# Shaping a nanobody against a Bradyrhizobium DUF6894 protein

A phenylalanine on one strand of the target sits at the centre of this site, surrounded by side chains from the nanobody's framework and all three binding loops (CDRs). The target is a DUF6894 domain-containing protein from Bradyrhizobium, and the sequence may represent one domain of it.

Target sequence: MQRYYFPIIHNGRFQPDSDGEVFGSADLAGQYGARVAQDIGSDPDYDPFSETVVVVVDDSGTEIARHRVEERRSDGGEPSSGREEGLWRGGSGPV

Starting nanobody: EVQLLESGGGEVQPGGSLRLSCAASGFTISDYYMSWYRQAPGKQREWVSTISPPGFLYYAESVKGRFTISRDNAKNTLYLQMSSLRAEDTAVYYCATEPPPPGGYLDFGEPYWGQGTLVTVKP

In silico complex, binder last:
Amino acid sequence: MQRYYFPIIHNGRFQPDSDGEVFGSADLAGQYGARVAQDIGSDPDYDPFSETVVVVVDDSGTEIARHRVEERRSDGGEPSSGREEGLWRGGSGPV
Amino acid sequence: EVQLLESGGGEVQPGGSLRLSCAASGFTISDYYMSWYRQAPGKQREWVSTISPPGFLYYAESVKGRFTISRDNAKNTLYLQMSSLRAEDTAVYYCATEPPPPGGYLDFGEPYWGQGTLVTVKP
């Protein structure tokens, strides 16, 4: 039993995972990371032109796996999602 | 009154090295996820590297093996050692905190940003 962490890189932004989840093996943690990537890509609000990666890290800080969210959907997924890259845009200042 | 002050930017030749510093005040950097981001002219700001509170290191694929993030907790300072620099590394580099996500996947919090320091890799 070991704790694993699942930070996400999405469109040039880092999302930390400070809590993590406990698994009996690196294999199970890797499978969970793959499931997270599938869940993200299956969300109807997910912009299919996004670049998103789920990283799996053990409790020593070692990356053990990396799962790209599935390829862009054709045609219908892009034009009017209403979602935007760069969610940090709501921060202070013009940056 | 959180402050992040970057320094160490400048002009360098291809293949050269620079070390960026980010002096933090108003908080203890080892309690937070600390990151470097960069923004090239006409492009969106992009993540470069992160160090977690326990000291786990994360790198964008484009810089892995060339850049090293570190910190000096006694000086409350974050560093980015850059080597084997290339033209595509030309950008303003920003130091930032990474807040915990307020919700689920891809629900980002508001980072606190430094002012930036310019790195220019000459032809």

All structures here are computer models, and the binding outcomes are predicted from them, not measured. Numbering is sequential along each chain and follows no antibody scheme.

That phenylalanine is target F14. Beside it, the binder's CDR3 forms backbone hydrogen bonds to target R13 and Q15. Each variant is made from, and compared with, the reference: the best design so far, initially the starting nanobody.

## F108H

What happens when histidine replaces this CDR3 phenylalanine?

Prediction: The variant is predicted to bind far worse. Binder F108 rests against target H10, R13 and Q15, whereas the histidine variant cannot be placed reliably. A smaller, more polar ring may cover this stretch poorly.

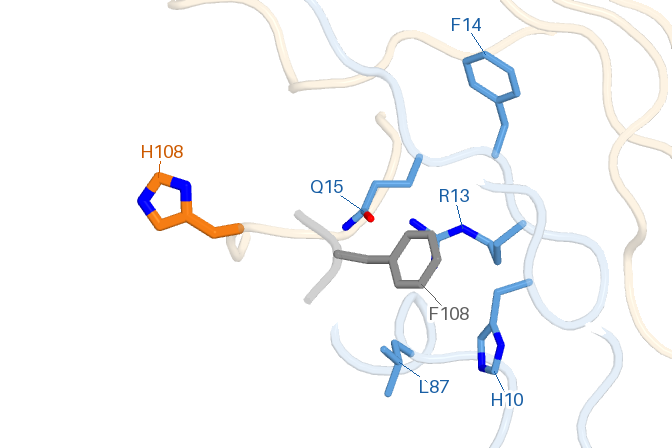
F108H laid onto the reference pose, with the old side chain gray, the new one orange and target residues, including H10, R13 and Q15, blue. Here and below, any dashes link polar atoms that lie close in one sampled model; the discussion ignores those that don't recur across predictions.

## L106Q

How does glutamine compare with leucine at this CDR3 position?

Prediction: Predicted affinity is much lower. Binder L106 nestles against target H10, I40 and Y46, and its backbone hydrogen-bonds to Q15. The variant has no dependable docking arrangement, plausibly because a polar amide suits this largely nonpolar patch badly.

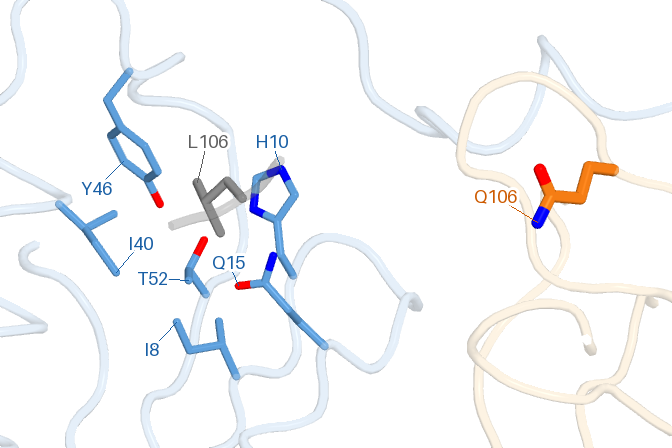
L106Q laid onto the reference pose, near target H10, Q15, I40 and Y46.

## Y58S

What follows from shortening a CDR2 tyrosine to serine?

Prediction: This variant comes out behind in the prediction. The tyrosine covers target P7, F14 and V57, while serine only grazes F14. The binder shifts, and its F56 leaves target Y5, D59 and S60 for V57, suggesting that the tyrosine ring also helps position the loop.

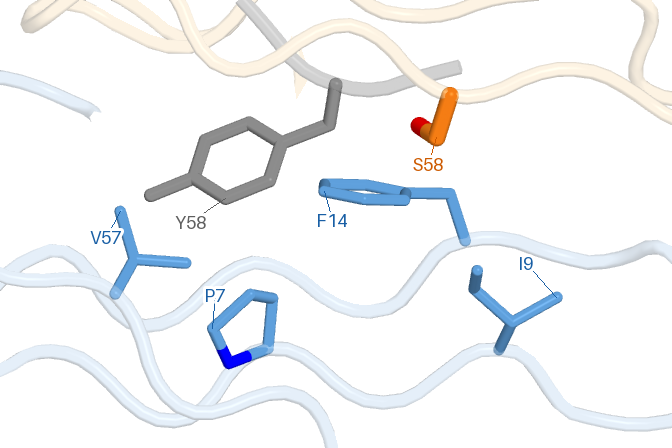
Y58S beside target P7, I9, F14 and V57.

## P54K

What does lysine do in place of this CDR2 proline?

Prediction: Predicted affinity is higher, and P54K joins the reference. Proline has no lasting target contact, but lysine hydrogen-bonds to target Y5 and forms a salt bridge with D59. Its length and positive charge appear to recruit partners that proline cannot reach.

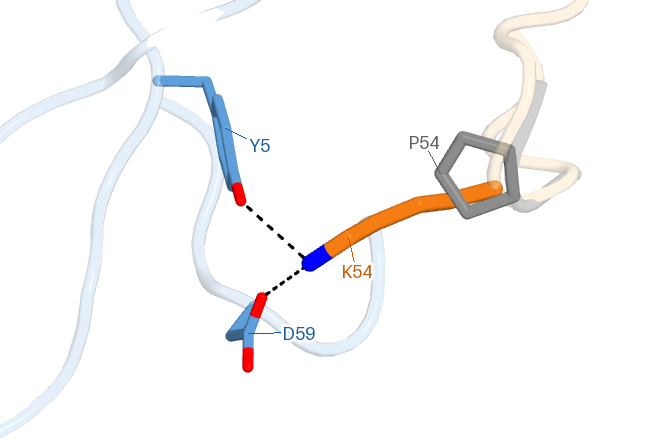
P54K with target Y5 and D59.

## P102K

How does the same exchange fare in CDR3?

Prediction: Predicted binding is essentially unchanged, so the reference keeps P102. Neither residue holds a steady contact with the target, and the added charge seems to find no partner.

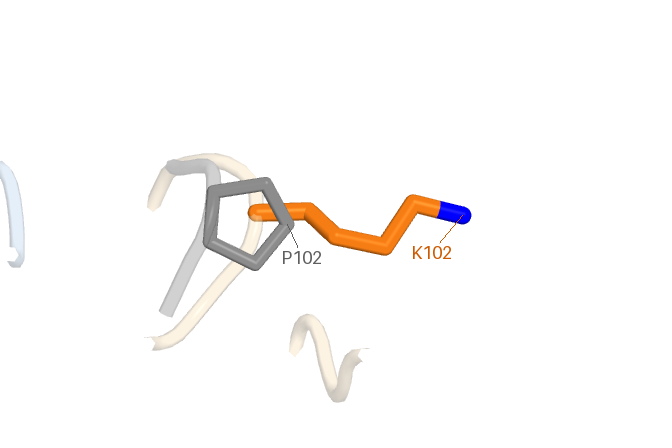
P102K, with no target residue close enough to draw.

## Y105W

What happens when a CDR3 tyrosine becomes tryptophan?

Prediction: The variant is predicted to bind better, and Y105W is carried forward with P54K. Both rings meet target I8, V36 and I40. Tryptophan gives up a hydrogen bond to target Y32 but reaches L87 and R89, so its broader surface probably outweighs the lost bond.

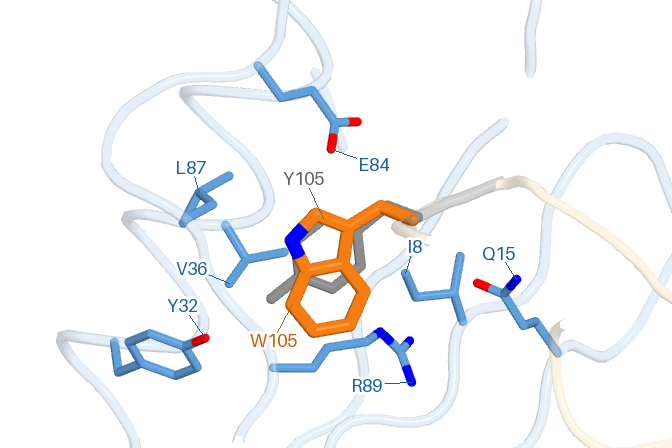
Y105W among target I8, Y32, V36, L87 and R89.

## Y33R, L106N and F108Y

What comes of combining arginine in CDR1 with asparagine and tyrosine in CDR3?

Prediction: The combination falls far behind in the prediction. In the reference, binder Y33 lies against target F14, P16 and S18 and bonds to the backbone of D17, while binder L106 and F108 cover the region around target H10. The variant has no trustworthy placement. Each substitution adds polarity at a packed position, but their effects cannot be separated.

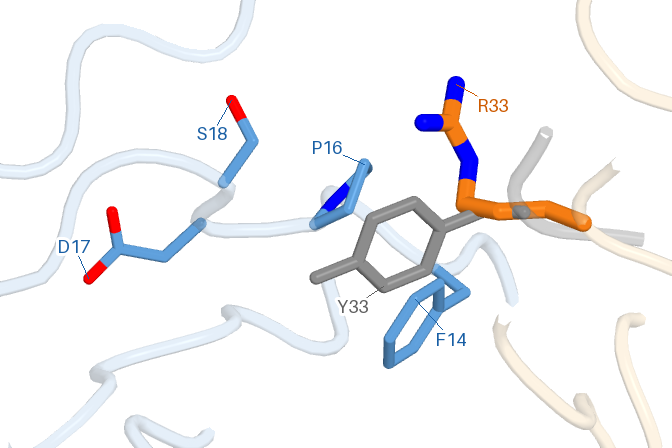
Y33R with target F14, P16, D17 and S18.

## P101F

How does phenylalanine fare in place of this CDR3 proline?

Prediction: The designs come out about level in the prediction, and P101 stays. Phenylalanine keeps proline's contact with target Q15, adds D17 and R89, and makes a backbone hydrogen bond to S18. Binder W105 also gains target Y32. However, binder Y33 and E98 lose target F14, which may cancel the gains.

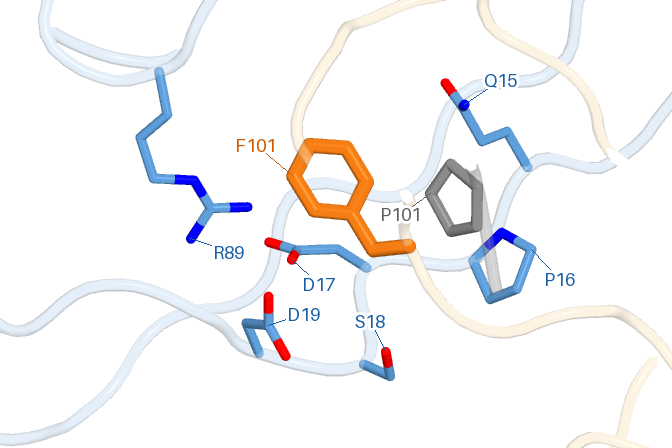
P101F near target Q15, D17, S18 and R89.

## G103R

What if a CDR3 glycine becomes arginine?

Prediction: The variant is predicted to bind worse and is set aside. Neither residue engages the target steadily, and elsewhere binder W47 loses contact with target R13. The contacts offer no direct explanation.

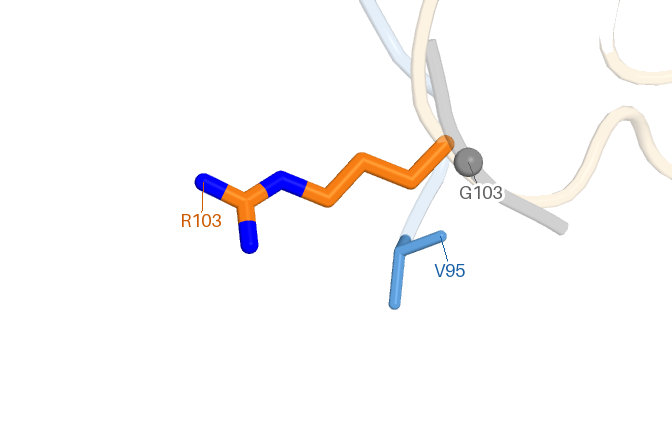
G103R with target V95.

## F56L

How does leucine compare with this CDR2 phenylalanine?

Prediction: Predicted affinity is lower. The ring spans target Y5, V57 and the loop from D59 to G61, while leucine retains only Y5 and S60. Binder Y33 also loses target F14, and binder W47 loses target R13. A broad, flat side chain seems to fit this surface better than a branched one.

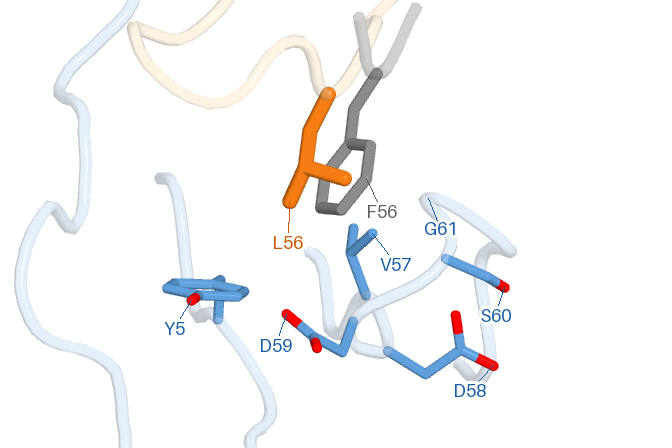
F56L beside target Y5, V57, D59, S60 and G61.

## P100L

What changes when leucine replaces this CDR3 proline?

Prediction: Predicted affinity stays about the same, and the reference stands. Proline just brushes target P94, whereas leucine leans on target S18, an exchange apparently worth little alone.

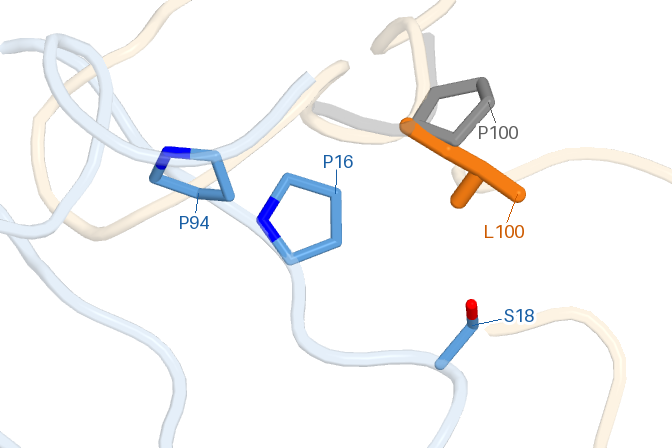
P100L with target P16, S18 and P94.

## G104S

What is the effect of turning this CDR3 glycine into serine?

Prediction: Serine comes out behind in the prediction. Both residues only skim target Q15, so the contacts do not explain the difference. The loop may need a backbone shape that glycine adopts more easily.

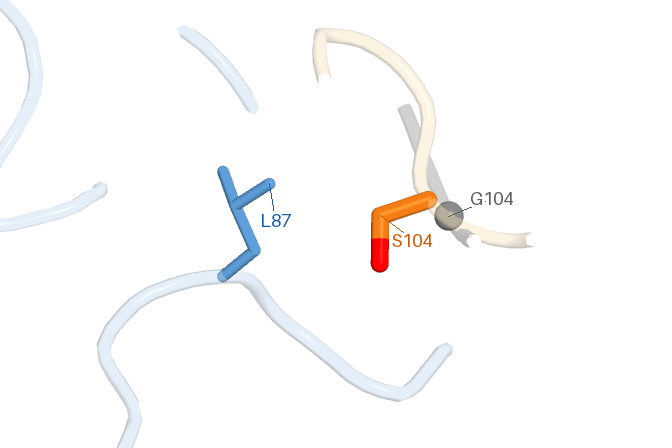
G104S with target L87.

## Y59L, G104P and L106F

How does leucine in CDR2 combine with proline and phenylalanine in CDR3?

Prediction: This variant is predicted to bind far worse. Binder L59 gains a backbone hydrogen bond to target R66, which tyrosine hardly reaches. But P104 loses glycine's faint contact with target Q15, and F106 loses leucine's hold on target H10, Y46 and Q15. Binder D107 no longer bonds to target Q15, and binder W105 leaves target V36. CDR3 appears partly dislodged, though no single substitution can be blamed.

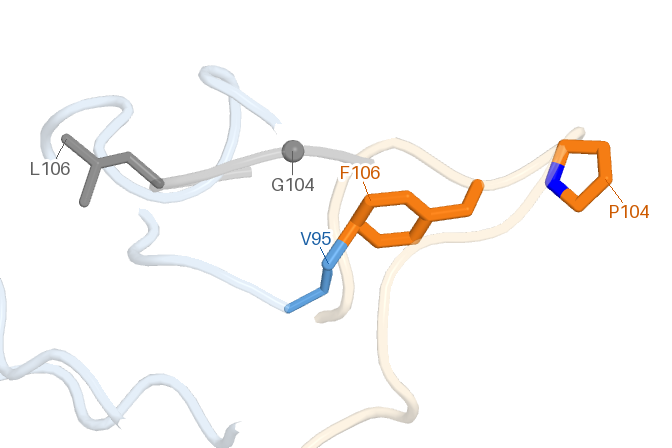
L106F and G104P with target V95, the reference binder laid onto the variant's pose.

## P100L, P102K and G103R

What happens when these three CDR3 substitutions arrive together?

Prediction: The variant comes out ahead in the prediction, and all three enter the reference. Binder L100 lies against target P16, S18 and P94, where proline only brushes P94. At positions previously without steady contacts, K102 grazes target W88 and G90, and R103 grazes target E85 and W88. Binder E98 gains a salt bridge with target R13, and binder P101 reaches target P16.

Tried singly on earlier references, the first two are neutral in the prediction and G103R is unfavorable. Together they may settle the loop into an arrangement that none produces alone.

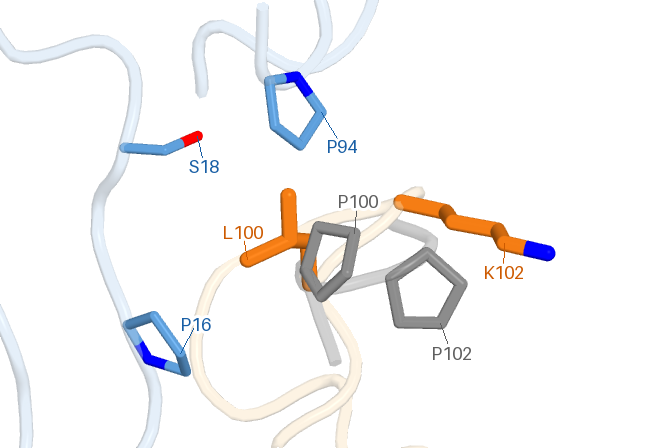
P100L and P102K with target P16, S18 and P94.

## K54G, K102P and W105Y

What follows from placing glycine in CDR2 while restoring proline and tyrosine in CDR3?

Prediction: Predicted affinity is far lower, so the reference is retained. G54 loses lysine's bonds to target Y5 and D59, and P102 loses the light contacts with target W88 and G90. Y105 keeps target I40 and W88 but gives up F6, I8, V36 and R89. Binder Y33 also loses its bond to target D17. This agrees with the earlier predictions for K54 and W105, although each substitution's share is unknown.

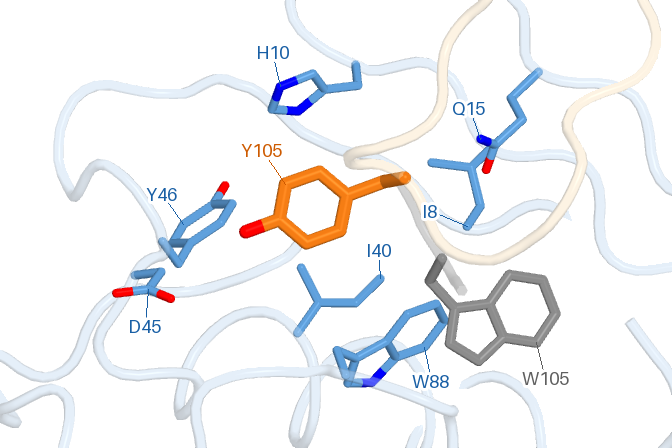
W105Y among target I8, H10, I40, Y46 and W88.

## P111E

How does glutamate fare in place of the proline near the end of CDR3?

Prediction: The variant is predicted to bind much worse, and P111 stays. Proline rests against target R13, and glutamate forms a salt bridge with it instead. Yet the binder shifts, breaking contacts from its Y33, W47 and L100 to target D17, R13 and S18, respectively. Proline's rigidity may matter more than another charge pair, especially as binder E98 already pairs with that arginine in the reference.

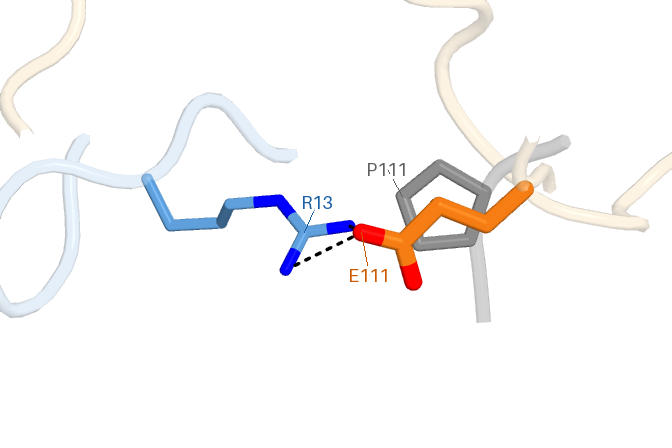
P111E with target R13.

## The resulting design

The best design carries P54K, P100L, P102K, G103R and Y105W. It is predicted to bind far better than the starting nanobody, and its interface is modelled with confidence.

Final sequence: EVQLLESGGGEVQPGGSLRLSCAASGFTISDYYMSWYRQAPGKQREWVSTISPKGFLYYAESVKGRFTISRDNAKNTLYLQMSSLRAEDTAVYYCATEPLPKRGWLDFGEPYWGQGTLVTVKP

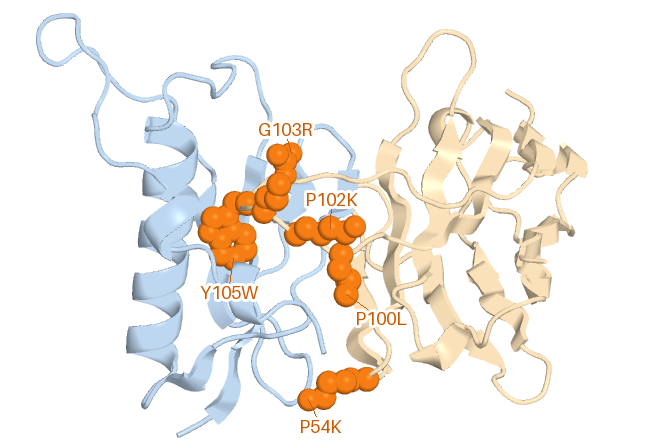
The whole final complex, with the target pale blue, the binder pale orange and side chains that differ from the start as orange spheres.

## What does this target want from a binder?

The predictions favor aromatic cover around target F14, supplied by binder Y33, W47 and Y58, of which only Y58 is tested alone. In CDR2, they also favor a flat ring at position 56 against the target loop from D59 to G61, and a long, positive side chain at 54 to reach target Y5 and D59.

In CDR3, they favor leucine at 106 and phenylalanine at 108 beside target H10, with the backbone hydrogen bonds to target R13 and Q15 intact. Tryptophan at 105 suits the nonpolar patch formed by target I8, V36 and I40. Binder L100, K102 and R103 are favored as a set, while G104 and P111 are best retained, possibly for the loop's shape.

The predictions argue against smaller side chains at binder positions 56 and 58, more polar ones at 106 and 108, and pursuing a new salt bridge at the cost of the established fit.